Student: The target is an acyl-CoA thioesterase from Betaproteobacteria, with this sequence: MTKTPPAAPRLLHSLKIQVRWGDMDALGHVNNAEYLRYFEQSRVQWLETLGYQTTGKGCGPILATMKVTYLKPVVYPSELEVRLLPARVGNTSFTLASEIVNGRDAAERFTEGEFVIVWLDYAAGKPVPVPDRLRAALTGAP

The starting minibinder is: GEEEEEEEEEESAEEKFVTLQAAYIILRQSLASGEVDVEDVEKLFRHFREMFDEYRPYLTDSQVQLFERRLARGERRLRERRRRRRRRHQ

Predicted structure:
Amino acid sequence: MTKTPPAAPRLLHSLKIQVRWGDMDALGHVNNAEYLRYFEQSRVQWLETLGYQTTGKGCGPILATMKVTYLKPVVYPSELEVRLLPARVGNTSFTLASEIVNGRDAAERFTEGEFVIVWLDYAAGKPVPVPDRLRAALTGAP
Amino acid sequence: GEEEEEEEEEESAEEKFVTLQAAYIILRQSLASGEVDVEDVEKLFRHFREMFDEYRPYLTDSQVQLFERRLARGERRLRERRRRRRRRHQ
């Protein structure tokens, strides 16, 4: 039996975020809603690196469903790393896995999520196939 | 075989639900926005209803009920926008 360690996860994108004082709620921790904005920024930036602008014109992404698990609270001040990973690719949809970790210690995990995104013609309100370049990035194909 | 067929159909059904969800989000945003012409909202409504009717056999009963409630609420809001538009033309 081989003792090969598990392969490191393939990151689609990594984003460093400095938590702002105003991100906290009255309980003294980052508001759970703010994590969704951190996740959103990461996937928007990733799409931009592939040449896809999220302007609401033409065809583009829409977040259809998500699941977020809050593991450990975050407080100001903190540096976070938002990591974006591929999970699944369908015909007109794909799923991204994402996690938020301590920016100085990736072993300390704060939040994780799974985000199902549909590629859609905004004017028609109709789903369209995930573009080839995006599919290639998600599957790891050249 | 038969298990592969059932798994493939389940994955297709889940994708159909997710797709309907995405289309509904666009429709909801258009209904809430005063900047989208009522004619464009009507087009989105028609396309969504056609998709819902096509996908209905693949949805669970609770998913069907969810979208039926959403459609009913959306119809009310569309009627309200039509009344507001008529008032502005007077």
């Amino acid at each position: 039996m081989t003792k090969t360690p598990p392969a490191a996860p393939r990151l689609l994108h990594s984003l460093k975020i400095q938590v702002r004082w105003g991100d906290m709620d009255a309980l003294g921790h980052v508001n759970n809603a703010e994590y969704l904005r951190y996740f959103e920024q990461s996937r928007v930036q990733w799409l931009e690196t592939l040449g896809y602008q999220t302007t609401g014109k033409g065809c583009g992404p829409i977040l259809a469903t998500m699941k977020v698990t809050y593991l450990k609270p975050v407080v100001y001040p903190s540096e976070l790393e938002v990591r974006l990973l591929p999970a699944r690719v369908g015909n007109t949809s794909f799923t991204l896995a994402s996690e938020i970790v301590n920016g100085r210690d990736a072993a300390e995990r704060f939040t994780e999520g799974e985000f199902v995104i549909v590629w859609l013609d905004y004017a028609a309100g109709k789903p369209v196939p995930v573009p080839d370049r995006l599919r290639a990035a998600l599957t790891g194909a050249p | 075989g038969e298990e592969e067929e059932e798994e493939e159909e389940e994955e297709s059904a889940e994708e159909k639900f997710v797709t309907l969800q995405a289309a509904y989000i666009i429709l909801r945003q258009s209904l809430a926005s005063g900047e989208v012409d009522v004619e464009d909202v009507e087009k989105l409504f028609r396309h969504f209803r056609e998709m819902f009717d096509e996908y209905r056999p693949y949805l669970t009963d609770s998913q069907v009920q969810l979208f039926e409630r959403r459609l009913a609420r959306g119809e009310r809001r569309l009627r309200e926008r039509r009344r507001r538009r008529r008032r502005r033309h007077q």

Every structure and outcome here comes from computed predictions, and none from measurement.

What does the replacement A22S, in the binder's first helix, do?

Tutor: Computed binding goes down, so the starting design remains the reference, the best design so far. A22 rests against the target's I62 and V118, whereas the serine mutant cannot be placed reliably. A hydroxyl probably sits poorly among those nonpolar side chains, losing water without finding a partner.

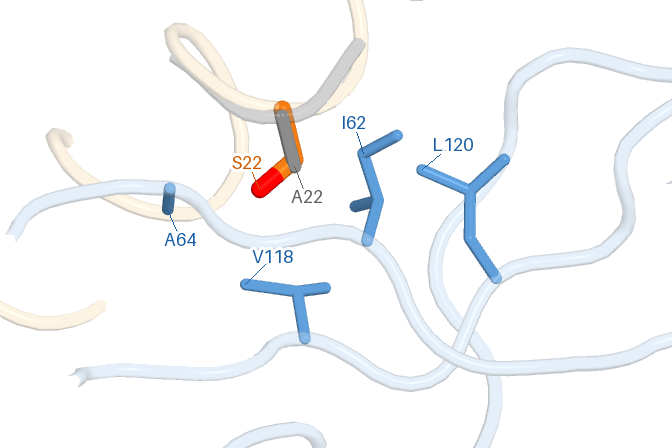
A22S is overlaid on the reference pose, with the old side chain in gray, the new one in orange, and target residues I62, A64, V118 and L120 in blue. The close-ups each come from a single predicted structure, whose polar contacts are dashed; only those that persist from model to model count as bonds in the text.

Student: What about T19V, in the same helix?

Tutor: The modelled interface improves, and this mutant becomes the reference. Threonine touches the target's P127, and valine keeps that contact while also reaching V118. The two have similar shapes, so exchanging a hydroxyl for a methyl plausibly improves nonpolar packing. Elsewhere, binder H47 gains packing against target A124, and binder E15 loses its packing against target N91.

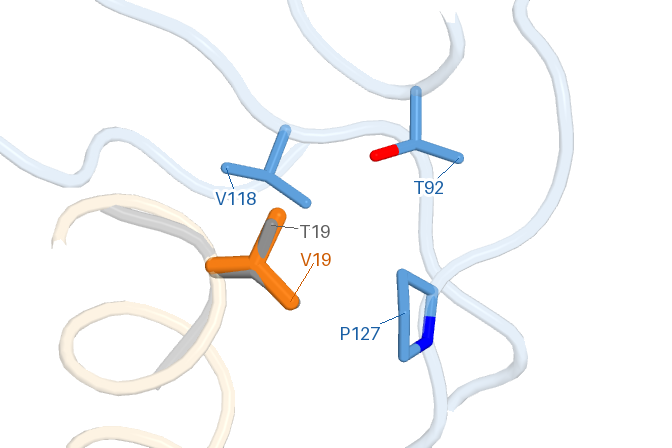
T19V is shown with target residues T92, V118 and P127.

Student: How does M51Q, in the second helix, fare?

Tutor: It is predicted to destabilize the complex and is dropped. Methionine lies against the target's P127, but with glutamine the binder's position is uncertain. A polar amide may be a poorer partner for the proline ring than methionine's greasy side chain.

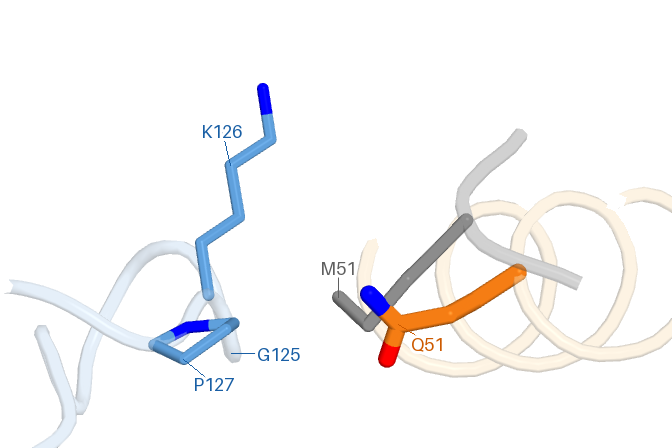
M51Q appears beside target residues G125, K126 and P127.

Student: Suppose V18I, A22Q and I25H are made together in the first helix?

Tutor: Predicted binding is far weaker, and none is kept. In the reference, binder V18 meets target V116, binder A22 meets target I62 and V118, and binder I25 also meets I62. The mutant has no dependable bound arrangement. Added bulk and polarity over this hydrophobic patch could be responsible, but no single replacement can be blamed.

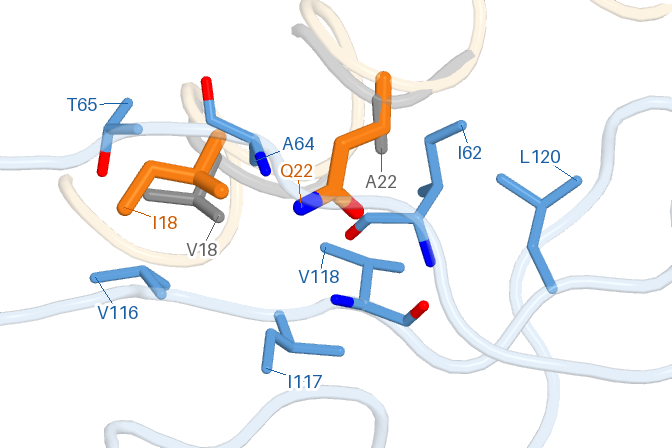
A22Q and V18I are overlaid on the reference pose near target residues I62, A64, V116 and V118.

Student: And A22R on its own?

Tutor: Computed binding goes down sharply, so alanine stays. Its fit against target I62 and V118 gives way to a complex too uncertain to read. Arginine is long and charged, and together with the serine result, this suggests a tight, nonpolar site.

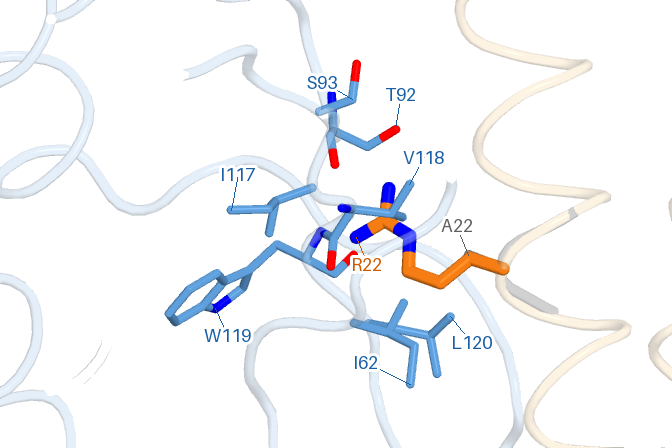
A22R is laid onto the reference pose among target residues including I62, V118, W119 and L120.

Student: What happens with E11L and A22I in the first helix, plus L44I in the second?

Tutor: The combination is predicted to be severely damaging and is discarded. Beforehand, binder E11 has no lasting target contact, A22 occupies its site on target I62 and V118, and binder L44 touches target A124. Afterwards, no trustworthy pose emerges. Isoleucine may be too big for position 22 despite being nonpolar, though the other replacements could contribute.

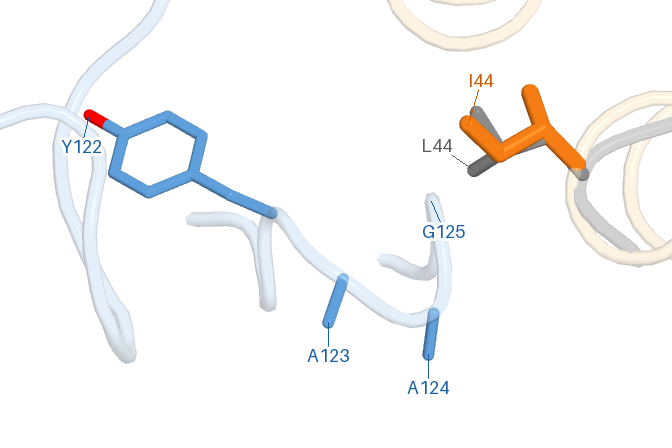
L44I is superimposed on the reference pose beside target residues Y122, A123, A124 and G125.

Student: What does I26M, further along the first helix, do?

Tutor: It is predicted to be tolerated, with essentially no change, and the reference keeps isoleucine. I26 contacts the target's I62 and Y122, and methionine retains both while adding L120. Either hydrophobic side chain seems to serve, so an extra contact need not bring a gain.

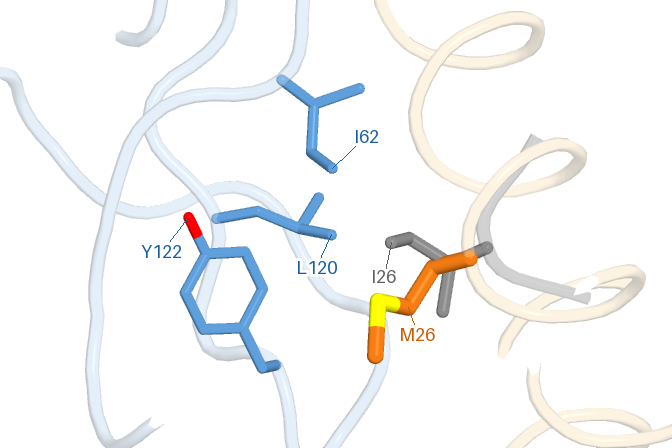
I26M is shown with target residues I62, L120 and Y122.

Student: How about H47N, in the second helix?

Tutor: Predicted binding is much stronger, and the reference now carries H47N alongside T19V. Both histidine and asparagine hydrogen-bond to the backbone of target A124 and lean on K126, while only histidine also packs against A124. The smaller amide might make that bond with less strain, but the contacts alone do not explain so large a gain.

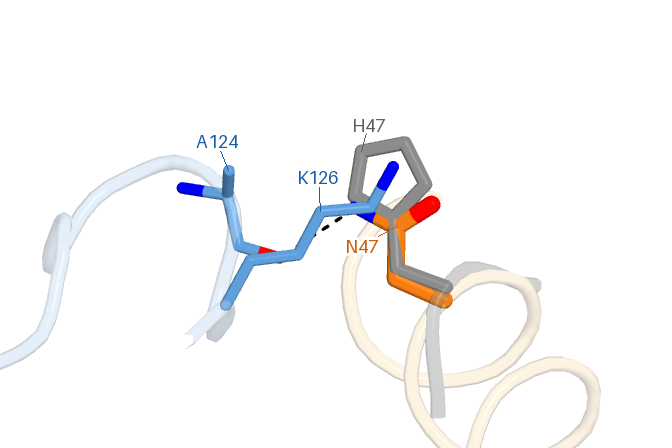
H47N appears next to target residues A124 and K126.

Student: What follows from E15V, in the first helix?

Tutor: The modelled interface deteriorates badly, so glutamate is retained. E15 hydrogen-bonds to the backbone of the target's N91, T92 and S93 and to the S93 side chain, and it nestles against G90 and S93. Valine makes no persistent contact. Backbone NH groups in a loop can cradle a carboxylate, and a short hydrocarbon presumably forfeits that anchor.

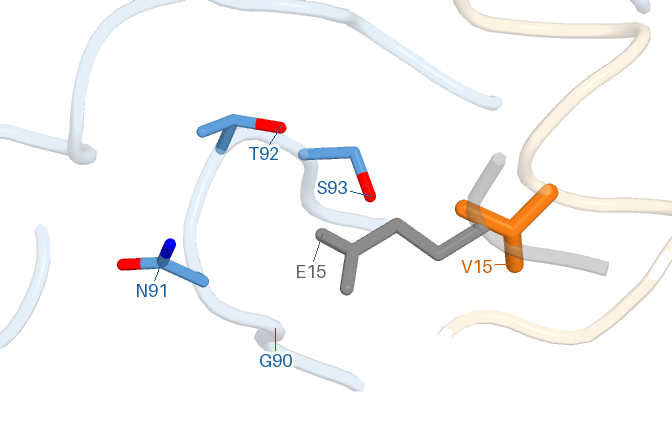
E15V is shown with target residues G90, N91, T92 and S93.

Student: And K43R, in the second helix?

Tutor: Computed binding holds about level, and lysine stays. K43 lies against target A124, while arginine instead hydrogen-bonds to the backbone of target A123. These two ways of engaging the loop appear to be worth about the same.

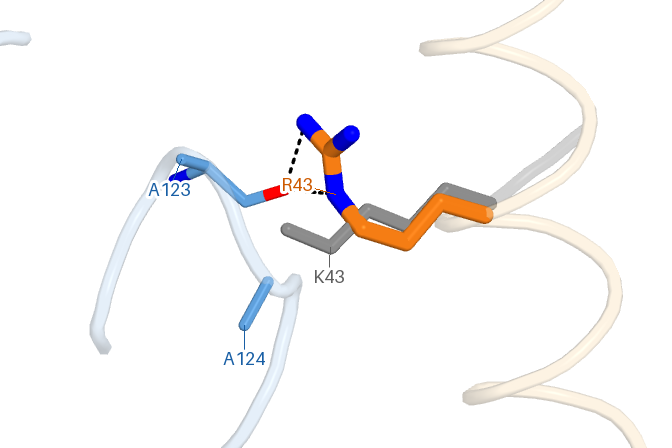
K43R appears beside target residues A123 and A124.

Student: What does the binder replacement E15Q do?

Tutor: Predicted binding is weaker, leaving the reference unchanged. Glutamine keeps the hydrogen bond to the target's S93 side chain, but loses the backbone bonds to N91, T92 and S93 and the packing against G90 and S93. Binder I26 picks up target G125. Since glutamine is nearly glutamate's size, the loop probably favors the charged carboxylate itself.

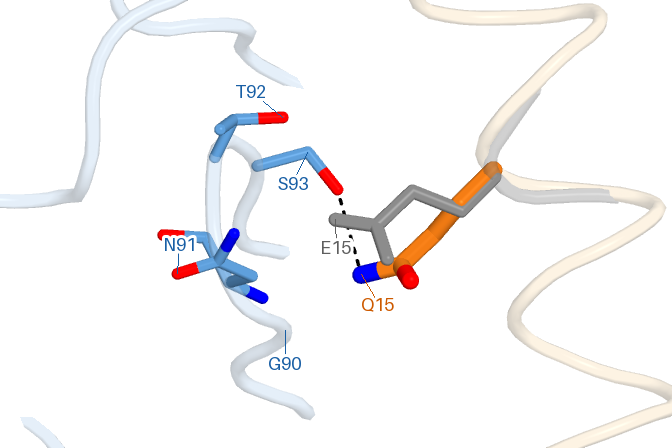
E15Q is drawn with target residues G90, N91, T92 and S93.

Student: And E15R at that position?

Tutor: It is predicted to destabilize the complex greatly and is not adopted. Arginine also bonds to target S93 without the backbone bonds, and it brings a positive charge close to target R88. Binder I26 loses contact with target L120 as well. Repulsion added to a lost anchor may be why arginine fares worse than glutamine.

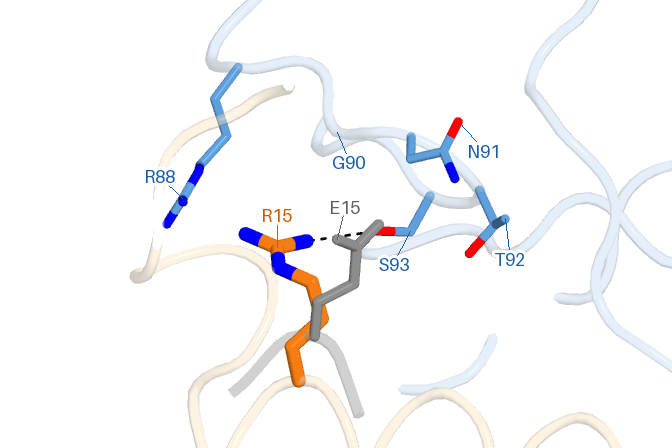
E15R is shown near target R88 and residues G90 through S93.

Student: What comes of combining V18A, V19D and A23S in the first helix?

Tutor: Together they are predicted to be advantageous, and all three enter the reference. At binder position 18, packing against target V116 gives way to a light brush with A64, V116 and V118. Binder D19 keeps valine's contact with target P127 and adds a hydrogen bond to T92. Binder S23 bonds to the backbone of target G125, which alanine only grazes.

Nearby, binder F17 and Q21 settle against target T65 and A64 respectively, while binder E15 stops packing against target S93. The new hydrogen bonds may help, and a smaller residue 18 may let the helix sit closer, but their contributions cannot be separated.

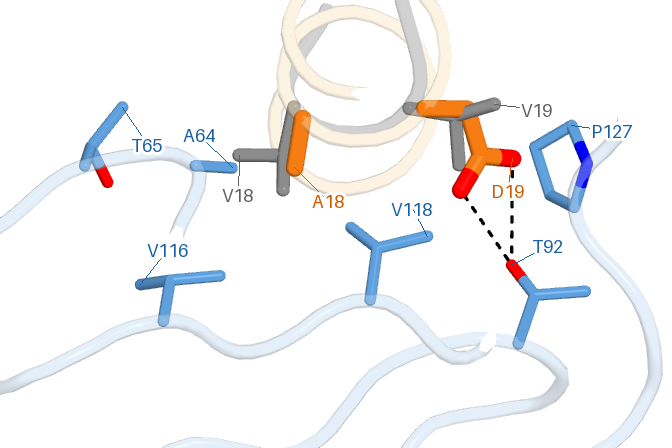
V19D and V18A are shown with target residues A64, T65, T92, V116, V118 and P127.

Student: How does E68S, in the third helix, turn out?

Tutor: The modelled interface is practically unchanged, and the replacement is not kept. Neither glutamate nor serine steadily touches the target, which likely accounts for the indifference.

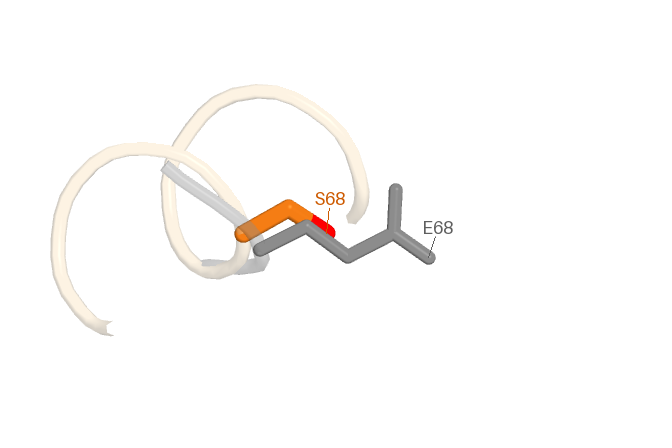
E68S is shown with no target residue close enough to draw.

Student: What about V36T, in a binder loop?

Tutor: Predicted binding stays about the same, so the reference keeps valine. Neither side chain engages the target, and a hydroxyl seems to matter little this far from it.

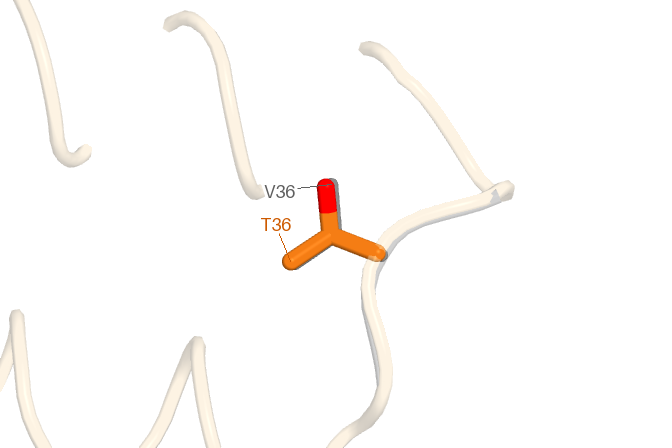
V36T appears without target residues, as none lies near enough.

Student: What is the effect of A18R, in the first helix?

Tutor: Computed binding goes down, and alanine remains. A18 only skims the target's A64, V116 and V118. Arginine packs against V116 but approaches the like-charged target R88. Binder F17 and Q21 lose their contacts with target T65 and A64, although binder M51 gains one with target K126. Repulsion and bulk may both shift the helix.

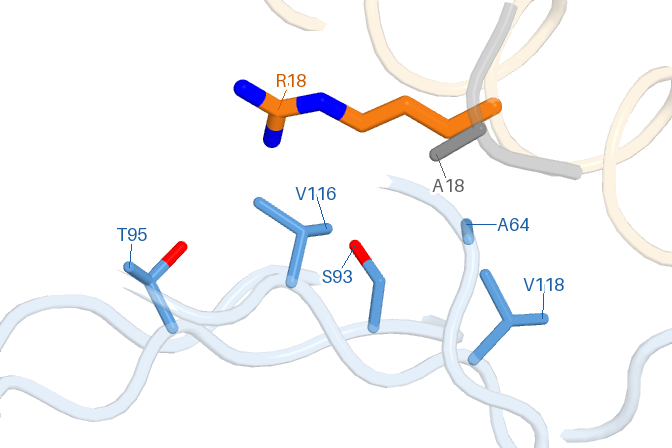
A18R is drawn among target residues A64, S93, T95, V116 and V118.

Student: Which design comes out best overall?

Tutor: It is the one carrying V18A, T19D, A23S and H47N relative to the start. Its predicted binding is far stronger than the starting design's, and its interface is modelled with confidence.

Its sequence is: GEEEEEEEEEESAEEKFADLQASYIILRQSLASGEVDVEDVEKLFRNFREMFDEYRPYLTDSQVQLFERRLARGERRLRERRRRRRRRHQ

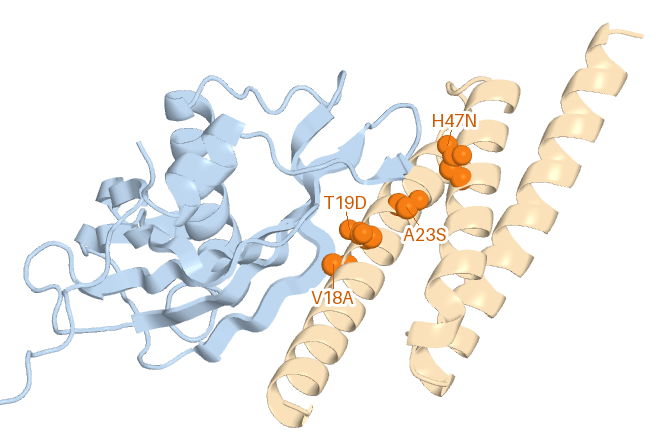
The whole final complex is shown with the target in pale blue, the binder in pale orange, and side chains that differ from the start as orange spheres.

Student: So what does this target want from a binder?

Tutor: The predictions favor a snug hydrophobic center flanked by hydrogen bonds to the target's backbone. In the center, binder position 22 prefers small, nonpolar alanine against target I62 and V118. Binder I25 and I26 extend that cover, with methionine tolerated at 26, and binder M51 provides a nonpolar partner for target P127.

On the flanks, they favor glutamate at binder position 15 for the backbone of target N91 to S93, and asparagine at 47 for the backbone of target A124. Binder A18, D19 and S23 are favored as a set, although valine also outdoes threonine at 19. Lysine or arginine serves at 43.

The predictions argue against polarity or bulk at binder position 22, giving up the carboxylate at 15, glutamine at 51, and arginine at 15 or 18, where it comes close to the target's R88.